# Mutating a two-helix minibinder against a Lactobacillaceae Abi protein

The starting design is a 68-residue, two-helix minibinder modelled against an Abi family protein from Lactobacillaceae.

Target: MIKHMKGKGIRFELVSEPDAIQMLATKNYYFKLTSYRKNFHQIDGKYENLDFAYLTDLASIDMQLRRYLLGISLDIEHGIKTRIIDLITKDPEEDGYSVVKDFSTFNQRGYDQTMKYLKRNDYLHDMYVKHRNHPSIWMFLEVATFGVLSRFVDFYYHRSRNKDVKLAHILLKYAKHIRNASAHNNAIMVNLFSAEEKVKHRNTTVVMFATKMGIDASLVTDMKVNDLVSLYSLHRRFSSVGSQELTRKEGQKLLKRASKHANYYTHEPVLIKFYQLFSKLINS

Starting binder: MKEMKKKKKKFIKEALEFYEKAIKLYKKLLKKAKKSGSNSLRIIFLERQIRYFTRLYRRAKRLYKRYE

A model of the two together, with the target as the first chain:
Amino acid sequence: MIKHMKGKGIRFELVSEPDAIQMLATKNYYFKLTSYRKNFHQIDGKYENLDFAYLTDLASIDMQLRRYLLGISLDIEHGIKTRIIDLITKDPEEDGYSVVKDFSTFNQRGYDQTMKYLKRNDYLHDMYVKHRNHPSIWMFLEVATFGVLSRFVDFYYHRSRNKDVKLAHILLKYAKHIRNASAHNNAIMVNLFSAEEKVKHRNTTVVMFATKMGIDASLVTDMKVNDLVSLYSLHRRFSSVGSQELTRKEGQKLLKRASKHANYYTHEPVLIKFYQLFSKLINS
Amino acid sequence: MKEMKKKKKKFIKEALEFYEKAIKLYKKLLKKAKKSGSNSLRIIFLERQIRYFTRLYRRAKRLYKRYE
């Protein structure tokens, strides 16, 4: 592995080859680490400005980014669930049970998946036995996956026409991409601004929010930009002011960490562009 | 009015029971995850779940008291 990296022009001036061998002891770590090399340009099939330490720095930054984005996606999930339960609780035409039954007709697969999780959970099985024939909305939503929640939001928006969930109806499918990547520990900072990762149709709501954040509307065609703008827009709508302030502070700490070794990345416009984009998201 | 209040009280009581079980579940899972050296993403998820259900429990408890 080290010999192949050196053959490609990767330097070991900041991390010794013995230390790098130790770090690469598992094939799984090697695969994850080397994926970040794609952010660096090659001349004649060799990297000119890539040290092994740049890969480890980038992997560290991306792990912190995944933790940060997971926190944001959880705030959104919790805020939307709380909003829907509150709306249903206050609605004299909703009993809190018939909405779940009607959702099962709309999305039988998502209903069955959610009830199956409850049935198979050792700690929640008694709740399944007690409620399996008449599940309430508070129980159903709290065990639903993010994907099932997204489908439930679509269903509930159609049913109620309540404007309080309209933004979630429009954007939650995009936020799901970030939530899933973060939760599954998938690298975010790979294939940045790739021509192969474009949205099929620009969403006018996403373009409007991007513009308010100072992000060029043309960038919204990039899938990650589309998804990140959607994530931050939902967070502003569905999280508390206190949570928004904590998220801003955590984001600023992440920007400071990402700039710690800025000299590693001076020759890579894609990484600089992403840093500038992320700064606009955090400071918007 | 009395029937609506009774239905809402029962609905909230069921929610309280579930939130309490969920808090216990996630606290147990968090303790296990910390002992086993689980990755930071799982720990963040579990801590956020505990905070979320604790907030829901407190809110539901206040609402339940209003229907007493």

Binder helix 1 lays F11, A15 and F18 against target W138 and its neighbours. Helix 2 follows the target helix carrying R67, L74, D75 and H78. The structures and binding outcomes here are all computed, not measured. Each trial mutates the incumbent, the best design so far, and mutations always refer to the binder.

## Trial 1: L41E/R48Y

Honestly, the L41E/R48Y mutant looks like a step backward in predicted binding. On helix 2, L41 touches a patch around target R67 and L70, whereas E41 reaches only L70. Y48 hydrogen-bonds to target D75 but gives up arginine's salt bridge there. Losing that charge pair may be the cost.

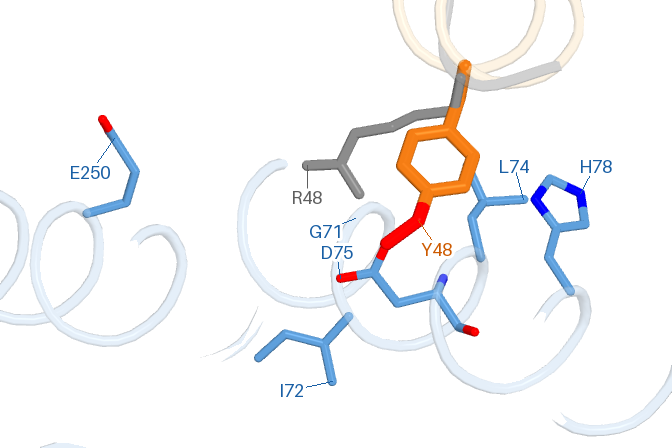
R48Y beside target G71, L74, D75 and H78, with the old side chain gray, the new one orange and target residues blue. Each close-up shows one of several predicted models, with close polar atoms joined by dashes; the text goes by what most predictions agree on, which may be fewer bonds.

## Trial 2: A15Y/F18L/Y19H

A15Y/F18L/Y19H on the target: probable severe impairment of modelled binding. Along helix 1, Y15 extends to target I85 and E142, and H19 hydrogen-bonds to E142. L18, however, loses the phenylalanine's contact with target W138 and V143. I suspect that lost aromatic packing matters, though crowding by Y15 could contribute.

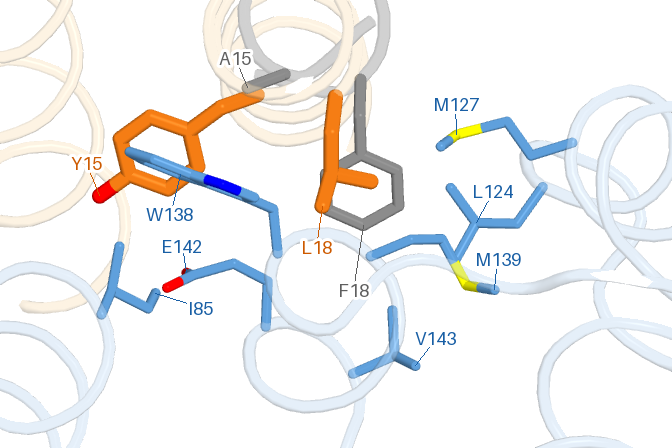
F18L and A15Y around target I85, M127, W138 and E142.

## Trial 3: E14I/K21R/F53Y

E14I/K21R/F53Y is worth a look, because it sharply impairs predicted binding. R21 preserves the salt bridge to target D126, and Y53 adds a hydrogen bond to target E142. The likelier culprit is I14, which cannot accept glutamate's hydrogen bond from target Y97 and also leaves W138.

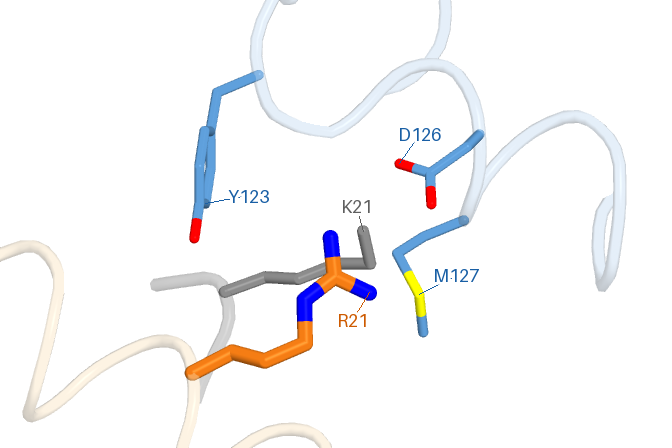
K21R near target Y123, D126 and M127.

## Trial 4: Q49S/Y52K

If Q49S/Y52K goes ahead, the incumbent is expected to remain the better binder. The short S49 loses glutamine's hydrogen bond to target H78. K52 turns tyrosine's hydrogen bond with target E142 into a salt bridge, but sits near the positive target K81. A flexible lysine may be a poor substitute for a ring against H78.

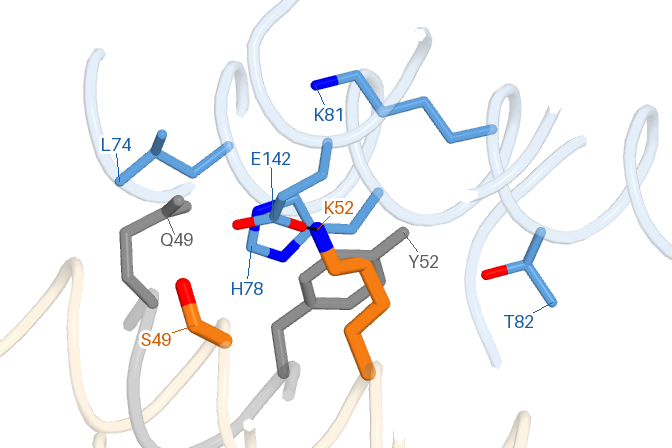
Y52K and Q49S near target H78, K81 and E142.

## Trial 5: K21F/Q49K

Honestly, the K21F/Q49K mutant looks like an improvement in the prediction. F21 abandons the salt bridge to target D126 and only grazes Y123 and L124. K49 trades a hydrogen bond with target H78 for a salt bridge to E142, which plausibly outweighs its own proximity to target K81. Both mutations carry forward.

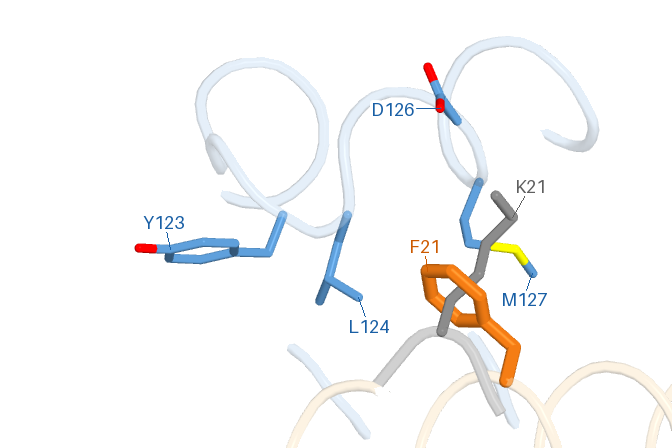
K21F beside target Y123, L124, D126 and M127.

## Trial 6: F11L/S40E

F11L/S40E on the target: probable wash for computed binding. L11 keeps target G96, Y97 and W138 but loses the ring's reach to T89, S136 and I137. E40 replaces serine's hydrogen bond to target R67 with a salt bridge. The effects may cancel or both be small, and the incumbent stays.

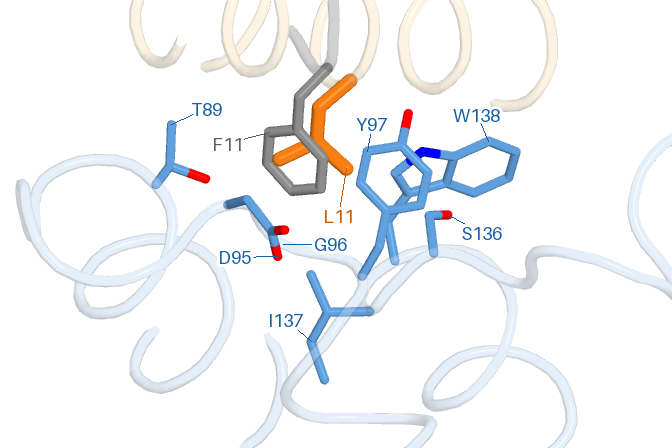
F11L among target T89, G96, Y97, I137 and W138.

## Trial 7: S40E/I44L/F53N/R55N

S40E/I44L/F53N/R55N is worth a look, because it improves predicted binding. E40 again pairs with target R67, and L44 extends isoleucine's packing from R67 to L70. N53 offers target E142 a hydrogen bond in place of a greasy ring, while N55 gives up arginine's bond to target T82. Better chemical matching seems likely, though no single mutation earns the credit. All four join the incumbent.

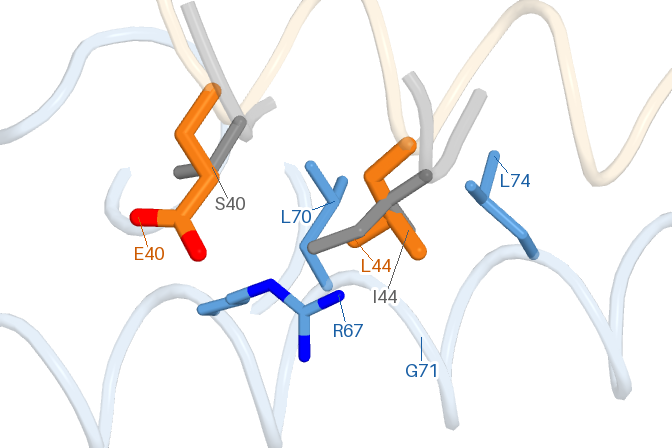
I44L and S40E beside target R67, L70 and L74.

## Trial 8: A15S/L41I

If A15S/L41I goes ahead, the incumbent is predicted to be roughly matched, so it stays. Serine is small enough to sit against target W138 as alanine does. I41 retains target L70 but loses R67 and N185, suggesting that leucine's wider reach is dispensable.

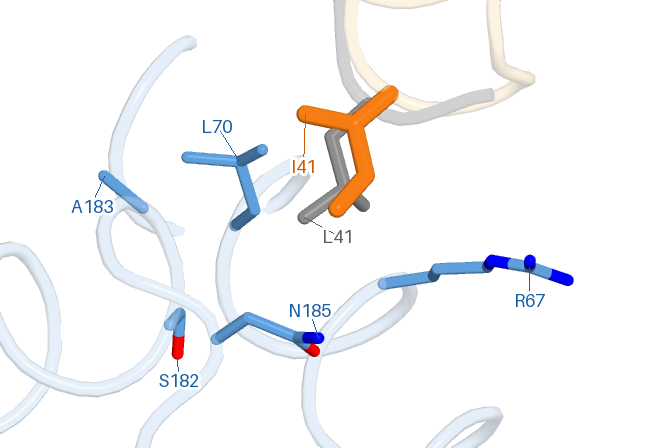
L41I near target R67, L70 and N185.

## Trial 9: K7I/I12L/Y52F

Honestly, the K7I/I12L/Y52F mutant looks like a wash in the model and is not kept. I7 picks up target D95, while L12 eases away from T89. F52 still covers target L74 and H78 but loses tyrosine's hydrogen bonds to D75 and the nearby backbone. Here the ring seems to matter more than its hydroxyl.

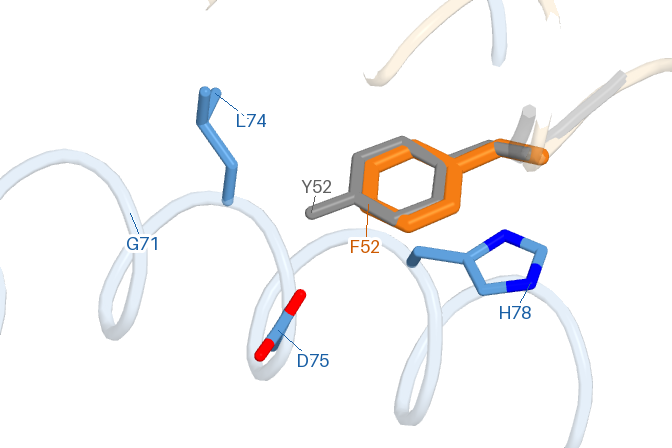
Y52F against target L74, D75 and H78.

## Trial 10: I12F/L63S

I12F/L63S on the target: probably no change in predicted binding, and the incumbent stands. Both original residues touch target T89. F12 maintains that contact and S63 drops it, so this edge of the interface appears forgiving.

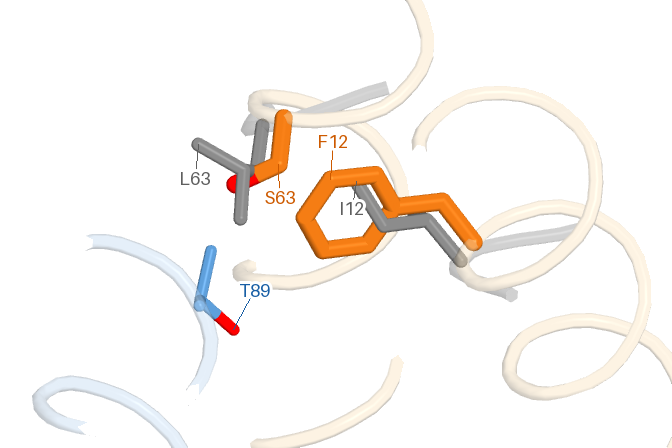
I12F and L63S near target T89.

## Trial 11: M4W/K28R/L41S/Y52R

M4W/K28R/L41S/Y52R is worth a look, because it greatly weakens predicted binding. W4 gains target P92, and R28 and R52 form salt bridges with target D126 and D75. But S41 leaves the surface, R52 loses the ring's packing on target L74, and binder L44 and F45 lose their hold on the L70/L74 patch. New charge pairs apparently cannot replace that hydrophobic seam.

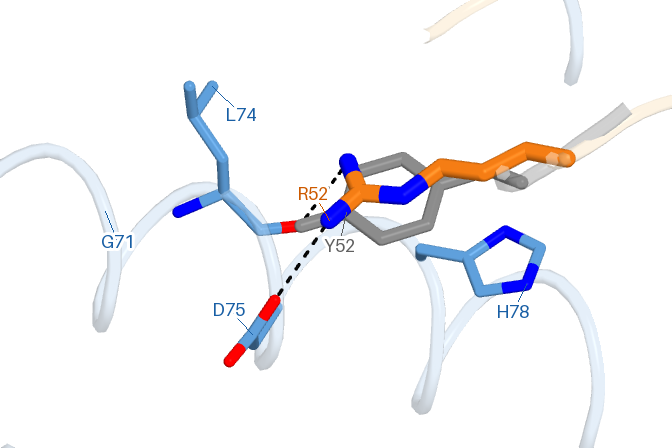
Y52R beside target L74, D75 and H78.

## Trial 12: L41N/R48K/T54K

If L41N/R48K/T54K goes ahead, the incumbent is predicted to be outperformed. N41 touches only target L70, and K48 keeps the D75 salt bridge while losing arginine's bond to the target G71 backbone. Position 54 makes no lasting contact either way. Binder L44 now reaches target L74, so helix 2 may seat better, but the contacts don't clearly explain the gain. All three carry forward.

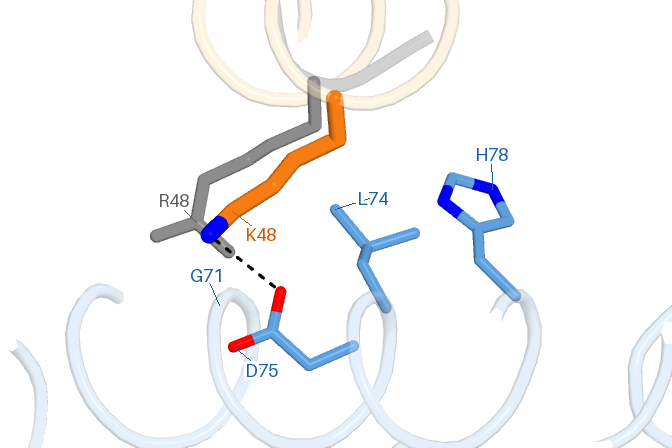
R48K beside target G71, L74 and D75.

## Trial 13: I50V/R62K

Honestly, the I50V/R62K mutant looks like a wash for predicted binding. Both are conservative helix 2 changes, and neither position holds onto the target before or after. The incumbent stays.

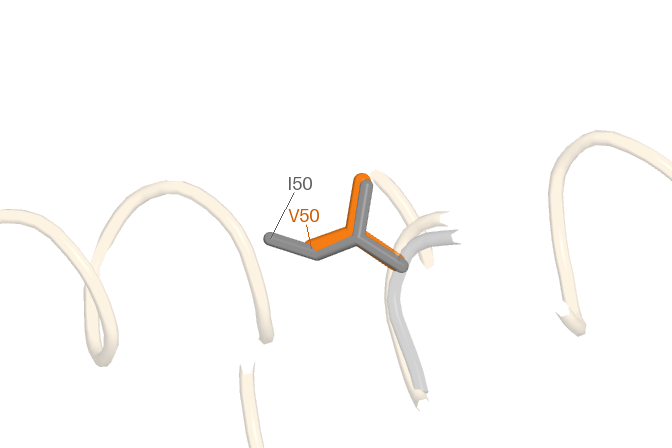
I50V, with no target residue close enough to draw.

## Trial 14: I12L/Y52F/R66K

I12L/Y52F/R66K on the target: probable impairment of modelled binding. L12 again loosens from target T89, F52 shifts from target K81 toward L74, and position 66 stays clear of the interface. Binder L44, L56 and L63 also lose packing. I12L and Y52F were tolerated in trial 9, so the cost may depend on the changed background or accompanying mutations.

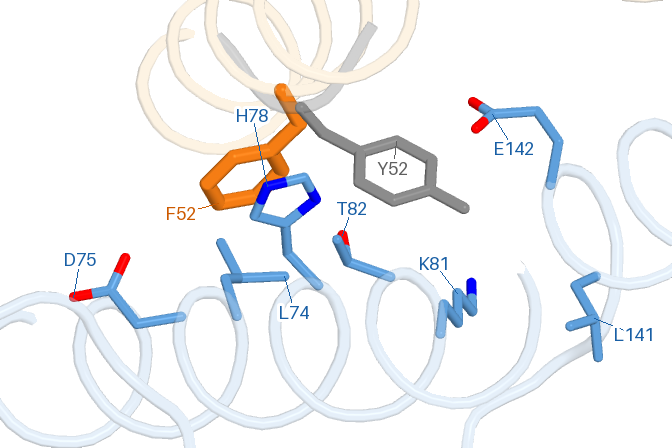
Y52F near target L74, H78 and K81.

## Trial 15: F11V/I12T/R59K

F11V/I12T/R59K is worth a look, because it badly impairs predicted binding. The binder adopts a different pose. V11 loses the whole pocket around target Y97 and W138, T12 leaves T89, and K59 loses arginine's T82 packing and D86 salt bridge. Valine may be too short to anchor helix 1, although the rearrangement obscures individual effects.

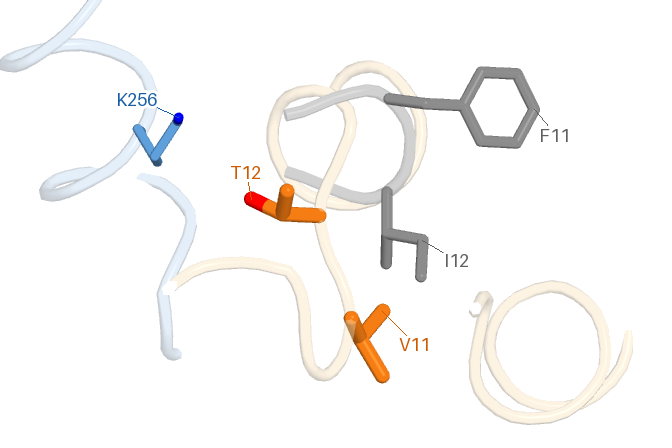
F11V and I12T near target K256, with the old binder laid onto the new pose.

## Trial 16: F11N/Y26W/N55Q

If F11N/Y26W/N55Q goes ahead, the incumbent should remain the stronger binder, by prediction. W26 preserves tyrosine's hydrogen bond to target E142, and Q55 gains one to H78. N11 bonds to the target D95 backbone but retains only W138 from the phenylalanine's packing. A small polar side chain probably underfills this pocket.

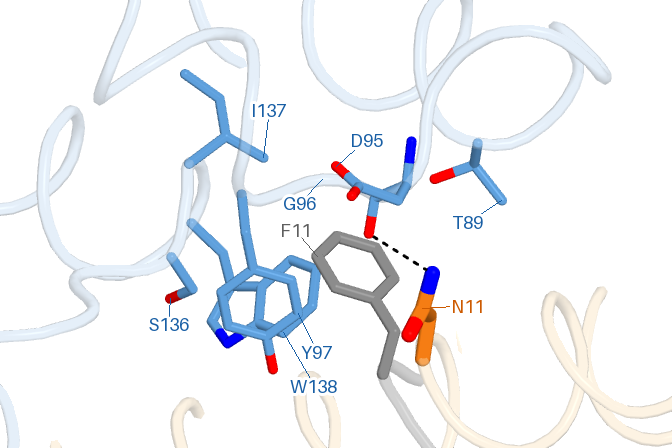
F11N among target D95, Y97, I137 and W138.

## Trial 17: I12Q/E14V/Y26H/L56S

Honestly, the I12Q/E14V/Y26H/L56S mutant looks like a big step backward in predicted binding. Q12 slips from target T89, V14 loses the Y97 hydrogen bond, H26 scarcely reaches E142, and S56 gives up T82 and I85. Binder K8 also loses backbone hydrogen bonds to the target. The damage is probably cumulative.

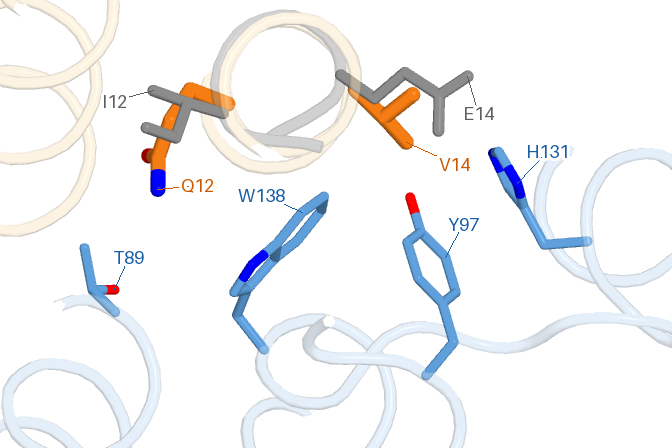
E14V and I12Q near target T89, Y97 and W138.

## What this target wants

The best design is the trial 12 incumbent, carrying K21F/S40E/L41N/I44L/R48K/Q49K/F53N/T54K/R55N. It is predicted to bind far better than the start, with a confidently modelled interface.

Final binder: MKEMKKKKKKFIKEALEFYEFAIKLYKKLLKKAKKSGSNENRILFLEKKIRYNKNLYRRAKRLYKRYE

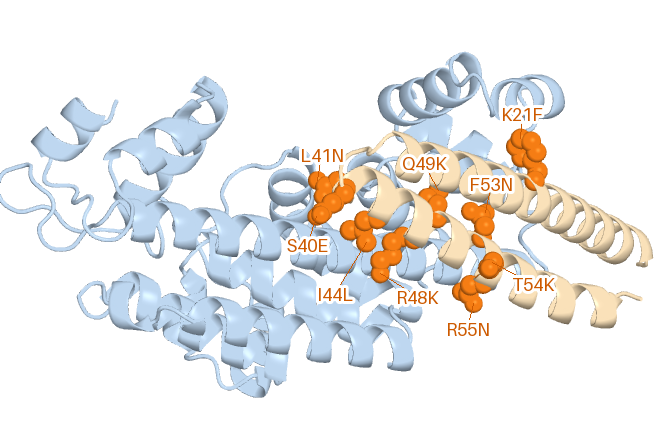
The final complex, with the target pale blue, the binder pale orange and side chains that differ from the start as orange spheres.

Because mutations come in groups, these preferences are inferences. On helix 1, the predictions favor large hydrophobic residues at 11 and 18 around target W138, with a small residue at 15. Phenylalanine serves at both, and leucine appears tolerable at 11. E14 accepts a hydrogen bond from target Y97, while K8 engages the target backbone around T89.

On helix 2, they favor leucine at 44 over target L70/L74, a ring at 52 against H78, and leucine at 56 against T82/I85. Complementary charges flank this seam: binder E40 with target R67, K48 with D75, K49 with E142, and R59 with D86. Binder Y26 and N53 also hydrogen-bond to target E142.

The predictions disfavor valine or asparagine at 11, aliphatic replacements for E14, and a basic residue in place of the ring at 52. Above all, they argue against sacrificing the central packing for extra salt bridges.